Designing a minibinder for Immunity protein 53

The target is Immunity protein 53 from Eubacteriales, or possibly one domain of it: MKDTKTEFYQAVSCGQEIEFSYNGKHYFESRDSNNDWYIYCEESKEKQRFISSNELLLHAKFADKNINDIWEDIIIDYIL

The starting binder is: QNYAQLMSANFLQGVQLLVRTGDAEGAFESFRRTFLEQVKDPKMRARYEEIFARRRERFIEKLREYARAQ

This is the structural model for those sequences.
């Protein structure tokens, strides 16, 4: 059984599509091209773009918090 | 229950149905229906019904994408 962090890392690294929830907000992670990863917040309509999966995993923000600070509060809805 | 894994499994079955039938909308409905039938918790069922409604066109696009890769 993989934990949330491991599942998310593997999915992002493989270019998979993820929908997840954090703090009552709904997020969509995907890839537009081989070099353009993004996270979109449904509620705010804001999109964060990254040049690689690694940049997303290092720098994605959720309000003022980094993704590495919030793993315990993320619920993954699906990975495609 | 691991709903994300259940989604992945049913989605892949939907891809195979699309490959066999050529019917992307039918494959999506089969994917949606068979997944939702397996979700017992009413709160989670409502959650995923909302996801399927919001993501219908995206899931159909993804089904087509995966089917082309076969």
């Amino acid at each position: 059984m993989k934990d949330t962090k491991t599942e998310f890392y593997q999915a992002v690294s493989c270019g998979q599509e993820i929908e997840f929830s954090y703090n009552g907000k709904h997020y969509f992670e995907s890839r537009d091209s081989n070099n353009d990863w993004y996270i979109y917040c449904e509620e705010s309509k804001e999109k964060q773009r990254f040049i690689s999966s690694n940049e997303l995993l290092l720098h994605a923000k959720f309000a003022d918090k980094n993704i590495n600070d919030i793993w315990e509060d993320i619920i993954i809805d699906y990975i495609l | 229950q691991n709903y994300a894994q259940l989604m992945s499994a049913n989605f892949l079955q939907g891809v195979q149905l699309l490959v066999r039938t050529g019917d992307a909308e039918g494959a999506f409905e089969s994917f949606r229906r068979t997944f939702l039938e397996q979700v017992k918790d009413p709160k989670m069922r409502a959650r995923y019904e909302e996801i399927f409604a919001r993501r219908r066109e995206r899931f159909i696009e993804k089904l087509r994408e995966y089917a082309r890769a076969q």

Every structure and change in binding described here comes from a computational model, and none has been observed in an experiment.

What does I51E/R54H do to the starting binder, our first template? In the binder's third helix, I51 rests against target D77 and Y78, and R54 forms salt bridges with target E19 and E42.

Prediction: The candidate scores far below the template. Binder E51 sits near the like charge of target E19, and H54 only grazes target E42. Adding an acid while removing a positive charge probably suits this acidic patch poorly.

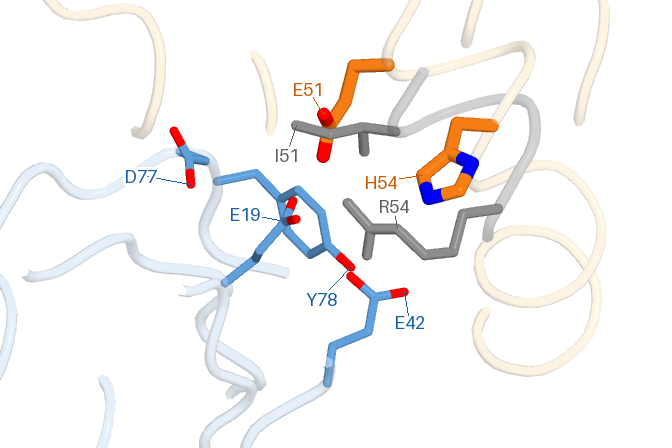
I51E/R54H near target E19, E42, D77 and Y78, with old side chains in gray, new ones in orange and target residues in blue. Each close-up shows one of several predicted models, with close polar atoms joined by dashes; the discussion ignores those that don't recur across predictions.

How does M7Y/F11A/I51W fare? On the binder's first helix, M7 touches target Y78 and F11 touches target L80, while binder I51 lies against target D77 and Y78.

Prediction: Binding is expected to be much weaker. The model finds no reliable placement for the binder, so contacts cannot explain the loss. Resizing three nonpolar side chains may spoil their fit.

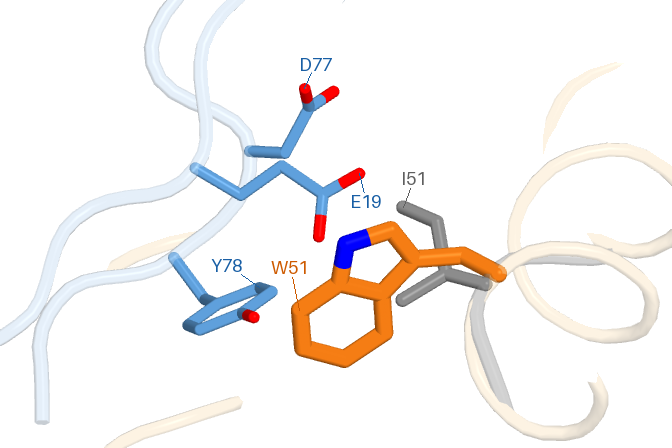
I51W overlaid on the template's pose, with target E19, D77 and Y78.

What follows from F11M/R47T/Y66F? Binder F11 contacts target L80, whose backbone hydrogen-bonds with binder Y66. Binder R47 pairs with target D77 and hydrogen-bonds to target S21 and H26.

Prediction: These mutations are predicted to be strongly deleterious. No dependable complex emerges, which leaves it unclear which change matters most.

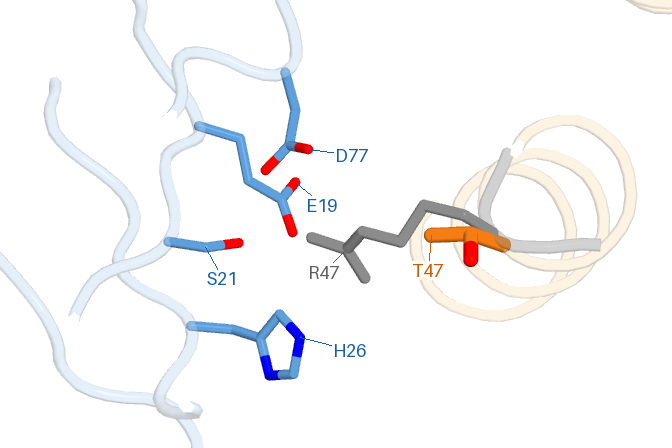
R47T superimposed on the template's pose, beside target E19, S21, H26 and D77.

What about Y3A/R47K? Binder Y3 only brushes target D77, whereas binder R47 reaches target S21, H26 and D77.

Prediction: This candidate is expected to be a weaker binder. Its K47 keeps the salt bridge to target D77 but none of the other contacts, and its A3 has no stable partner. Either the lost contacts or the removal of the tyrosine ring could be responsible.

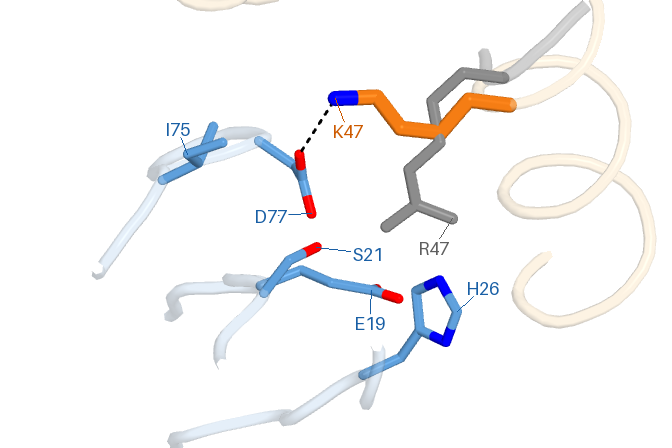
R47K with target E19, S21, H26, I75 and D77.

How does the first helix respond to A4Y/Q5R? Binder A4 lightly touches target I76, D77 and Y78, and binder Q5 hardly reaches target E7.

Prediction: The pair is predicted to strengthen binding, and this candidate becomes the template. Binder Y4 lies against target E7, I76 and I79 and hydrogen-bonds to E7. Binder R5 forms a salt bridge with that same glutamate, touches target M1 and bonds to the backbone of target K2. The larger side chains seem to engage underused surface, though their separate shares are unknown.

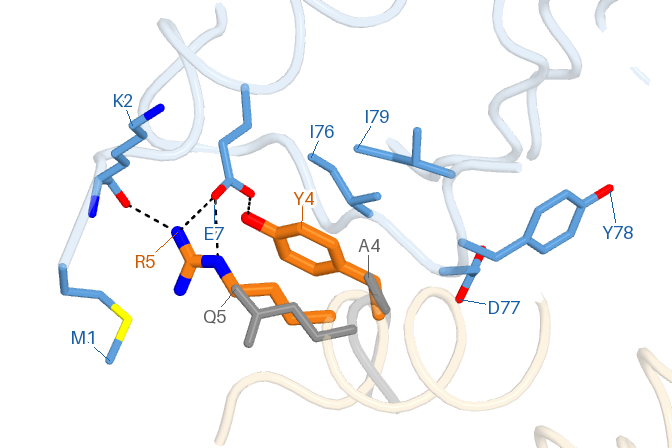
A4Y/Q5R among target M1, K2, E7, I76 and I79.

What happens with Y4M/R55E? Binder Y4 contacts target E7, I76 and I79. Binder R55 bridges to target E19 and E42, leans on F28 and hydrogen-bonds to Y78.

Prediction: The candidate scores well below the template, and its position on the target is uncertain. A glutamate at binder position 55 would plausibly be repelled by the two target acids, and losing the ring at position 4 may add to the cost.

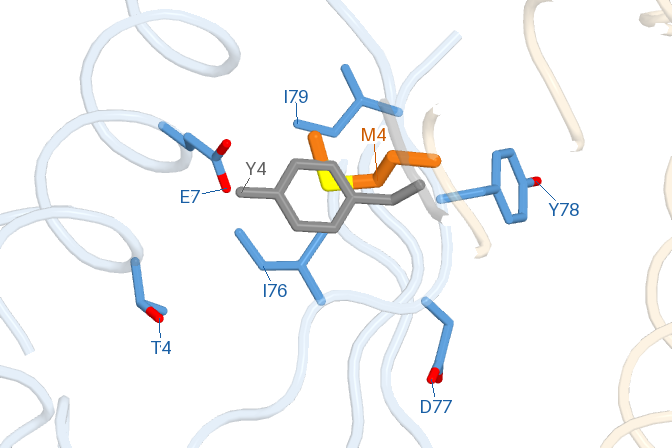
Y4M laid over the template's pose, near target T4, E7, I76 and I79.

Where does R54S/R55Q/Y66F lead? Both binder arginines pair with target E19 and E42, and binder Y66 meets target L80 through packing and a backbone hydrogen bond.

Prediction: Computed binding is far weaker. Binder Q55 still hydrogen-bonds to target E19 and Y78, but binder S54 makes no lasting contact and F66 only skims target L80. Neutral hydrogen bonds may be a poor substitute for salt bridges here, although the change at position 66 complicates that reading.

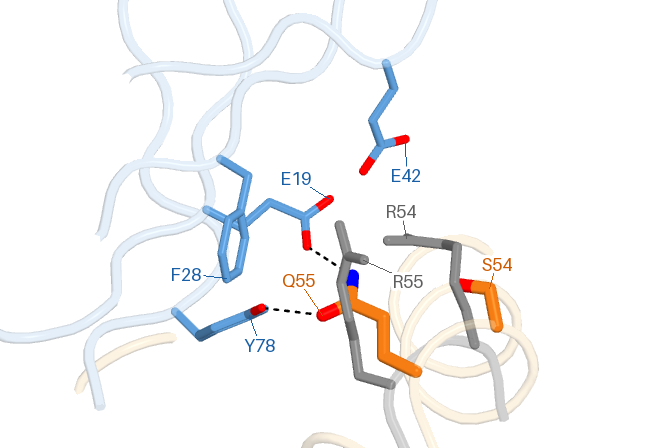
R54S/R55Q facing target E19, F28, E42 and Y78.

What is the effect of R55Y/K62R? Binder R55 engages target E19, F28, E42 and Y78, while binder K62 lies against target E17.

Prediction: The mutations are predicted to weaken binding. Binder Y55 packs against target E19, F28 and E42 and hydrogen-bonds to E42, while binder R62 turns to target L80. Binder R54 also loses its bridge to target E19. The ring fills the space, but probably cannot replace the charge.

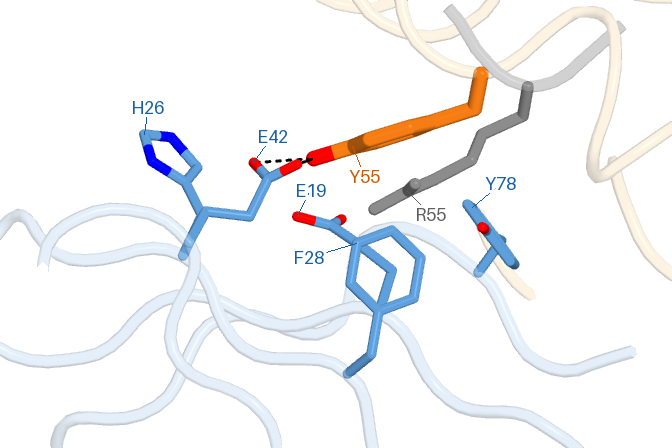
R55Y beside target E19, H26, F28, E42 and Y78.

How does R5Q/M7F compare with the template? Binder R5 contacts target M1, K2 and E7, and binder M7 sits on target Y78.

Prediction: The combination is predicted to be about neutral, so the template stays. Binder Q5 makes just a hydrogen bond to target E7, while binder F7 covers both Y78 and L80 of the target. A loss at one position may offset a gain at the other, or both effects may be small.

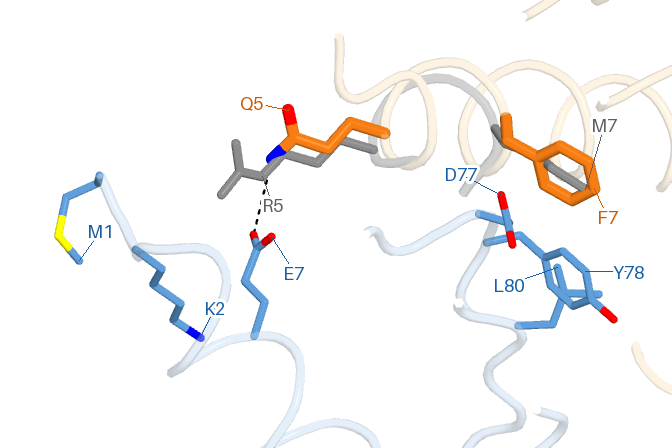
R5Q/M7F with target M1, K2, E7, Y78 and L80.

What does R47H/R55I bring? In this template, binder R47 bonds to target S21 and D77, and binder R55 spans target E19, F28, E42 and Y78.

Prediction: A much weaker binder is expected. Its H47 hydrogen-bonds to target D77, and its I55 touches target F28 and Y78, but the salt bridges from both positions are gone. This again suggests that packing alone is insufficient at position 55.

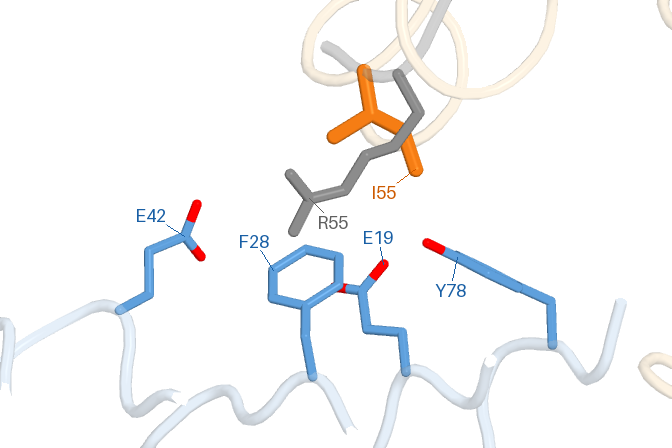
R55I near target E19, F28, E42 and Y78.

And what of Y48F/F59I? Binder Y48 rests on target D77 and hydrogen-bonds to its backbone, while binder F59 covers target Y78 and L80.

Prediction: The pair is predicted to be highly deleterious, with no trustworthy bound arrangement. Phenylalanine lacks tyrosine's hydroxyl and isoleucine offers less surface than a ring, so either mutation could remove an anchor.

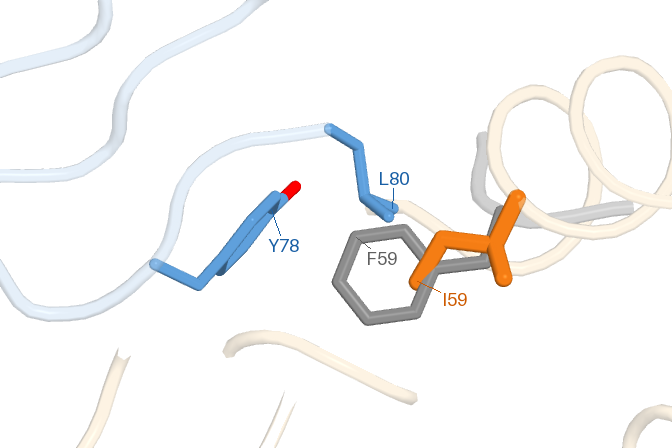
F59I placed on the template's pose, with target Y78 and L80.

How does F35L/R47N/Y66G turn out? Binder F35, in the second helix, has no regular contact with the target. Binder R47 bonds to target S21 and D77, and binder Y66 to target L80.

Prediction: This candidate scores above the template and replaces it. Binder N47 hydrogen-bonds to target D77, while L35 and G66 make no stable contact across the interface. The contacts do not explain the gain, but they suggest that neither R47 nor Y66 is essential to the binder.

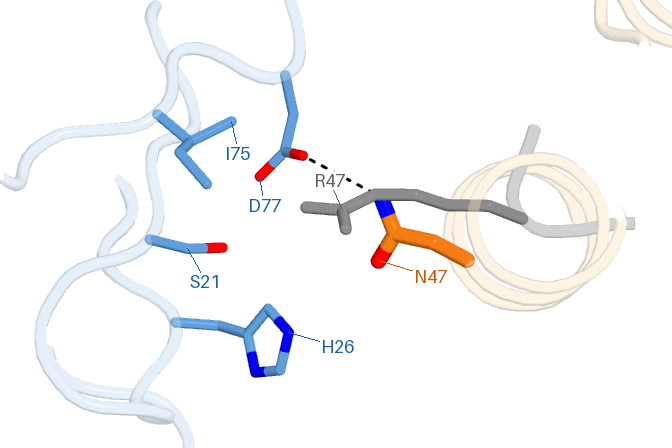
R47N alongside target S21, H26, I75 and D77.

What comes of Y4S/R5K/Y48F? Binder Y4 now contacts target T4, E7, I76, Y78 and I79. Binder R5 reaches target M1, K2 and E7, and binder Y48 bonds to the backbone of target D77.

Prediction: Modelled binding is much weaker. Binder S4 contacts only target I79, and binder K5 has no steady partner. Binder F48 touches target Y78 but lacks the backbone bond. Lost packing and hydrogen bonds probably both contribute, even though position 5 keeps its charge.

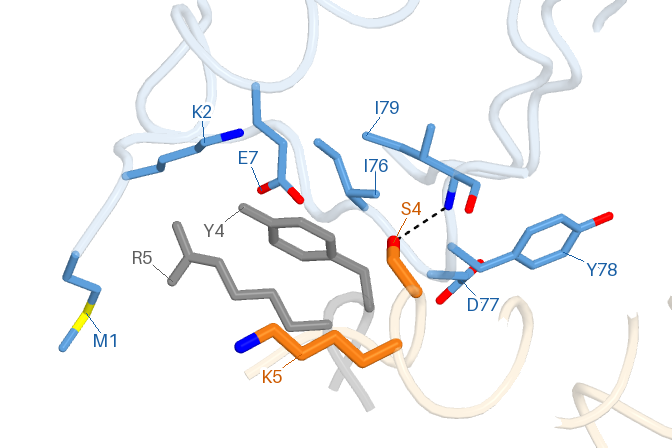
Y4S/R5K among target M1, K2, E7, I76, Y78 and I79.

What should we expect from R5Q/F11L/N47L? Binder R5 contacts target M1, K2 and E7, binder F11 meets target L80, and binder N47 bonds to target D77.

Prediction: The set is predicted to weaken binding greatly. Binder L11 still touches target L80, but Q5 and L47 disengage, and binder Y4 loses its hydrogen bonds to target T4 and E7. The likely cost lies in these polar contacts, although the smaller side chain at position 11 may matter too.

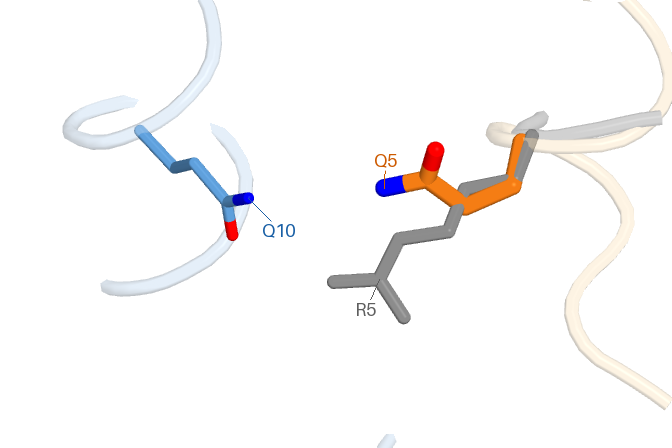
R5Q near target Q10, with the template overlaid on the candidate's pose.

Which way does N47R/F59I go? Binder N47 hydrogen-bonds to target D77, and binder F59 lies across target Y78 and L80.

Prediction: The candidate scores below the template. The restored R47 forms salt bridges with target E19 and D77, yet binder I59 scarcely reaches target L80, and binder R55 loses its bond to target Y78. Both candidates carrying F59I score lower, which hints that the ring matters, though neither tests it alone.

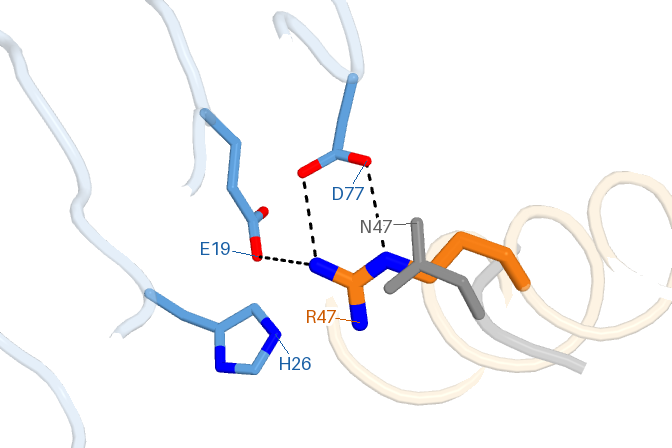
N47R with target E19, H26 and D77.

What does N2P/M7F do? Binder N2, in the loop before the first helix, grazes target T4, and binder M7 contacts target Y78.

Prediction: The pair is predicted to be beneficial and is carried into the template. Binder P2 remains only lightly in touch with target T4, while binder F7 spans target Y78 and L80. Broader nonpolar packing is a plausible reason, and would fit the neutral R5Q/M7F result if R5Q cancelled a gain there. Proline may also help by stiffening the start of the helix.

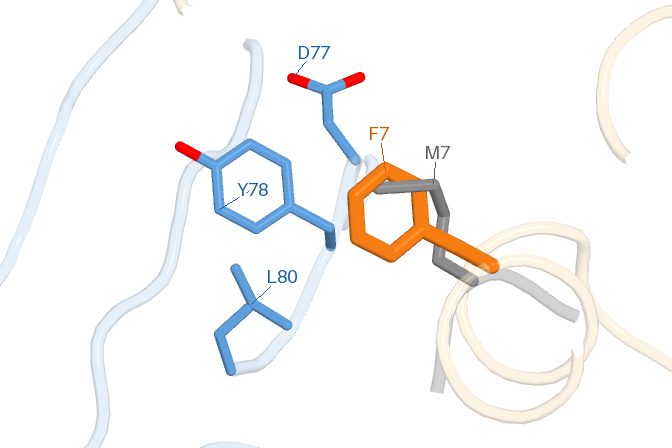
M7F beside target D77, Y78 and L80.

How does Q1L/P2Q/Y4H fare? Binder Q1 and P2 brush target M1 and T4, respectively. Binder Y4 packs against target T4, E7, I76 and I79 and hydrogen-bonds to E7.

Prediction: This is expected to be a weaker binder. Its H4 keeps a bond to target E7 and touches I76, Y78 and I79, while its L1 and Q2 contribute little contact. Binder S8 loses its bond to the backbone of target I79. The smaller ring, or the loss of proline, may seat the first helix less well.

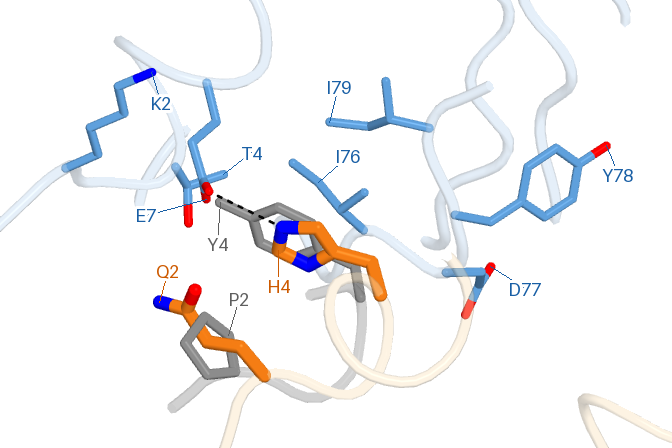
P2Q/Y4H near target K2, T4, E7, I76, Y78 and I79.

What results from Y48A/R55I? Binder Y48 holds the backbone of target D77, and binder R55 engages target E19, F28, E42 and Y78.

Prediction: The candidate falls far below the template, and the binder shifts on the target. Binder A48 loses steady contact, I55 touches only target Y78, and binder Y4 no longer bonds to target E7. Removing two anchors from the third helix probably unsettles the wider interface.

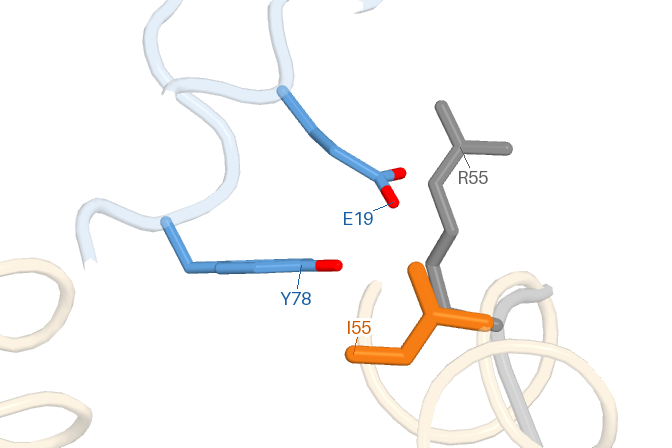
R55I with target E19 and Y78, the template superimposed on the candidate's pose.

The best design is the template produced by N2P/M7F. It carries N2P/A4Y/Q5R/M7F/F35L/R47N/Y66G, and its predicted binding is much stronger than that of the starting binder. Its sequence is: QPYYRLFSANFLQGVQLLVRTGDAEGAFESFRRTLLEQVKDPKMRANYEEIFARRRERFIEKLREGARAQ

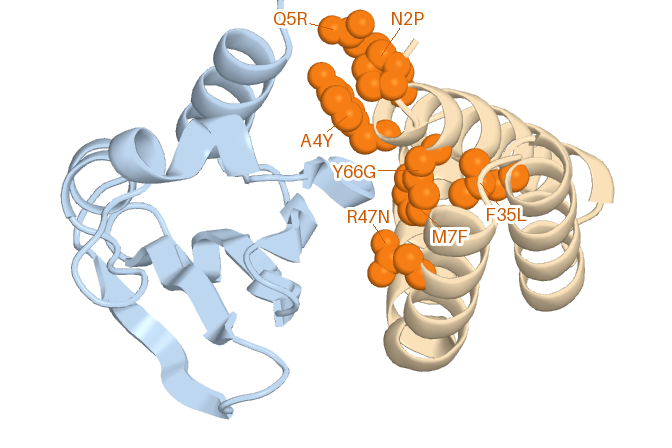
The final complex, with the target in pale blue, the binder in pale orange and side chains that differ from the start as orange spheres.

The predictions favor a binder that grips this target with its first and third helices. On the first, they favor tyrosine at position 4, packing against target I76 and I79 while bonding to E7, and arginine at position 5, pairing with the same glutamate. Target Y78 and L80 suit a nonpolar cover, supplied by binder F7, F11, I51 and F59. The hydroxyls of binder S8 and Y48 suit the target backbone at I79 and D77.

On the third helix, the predictions favor positive charge: binder R54 and R55 face target E19 and E42, and binder R58 and K62 face target E17. Position 47 can be a neutral polar residue that bonds to target D77, and position 66 need not contact the target.

The models disfavor acids near target E19 and E42, uncharged replacements for binder R54 and R55, smaller side chains at binder positions 4, 11 and 59, and loss of the Y48 hydroxyl. Because every candidate combines mutations, these preferences are inferences, best supported where a pattern recurs, as it does for arginine at position 55.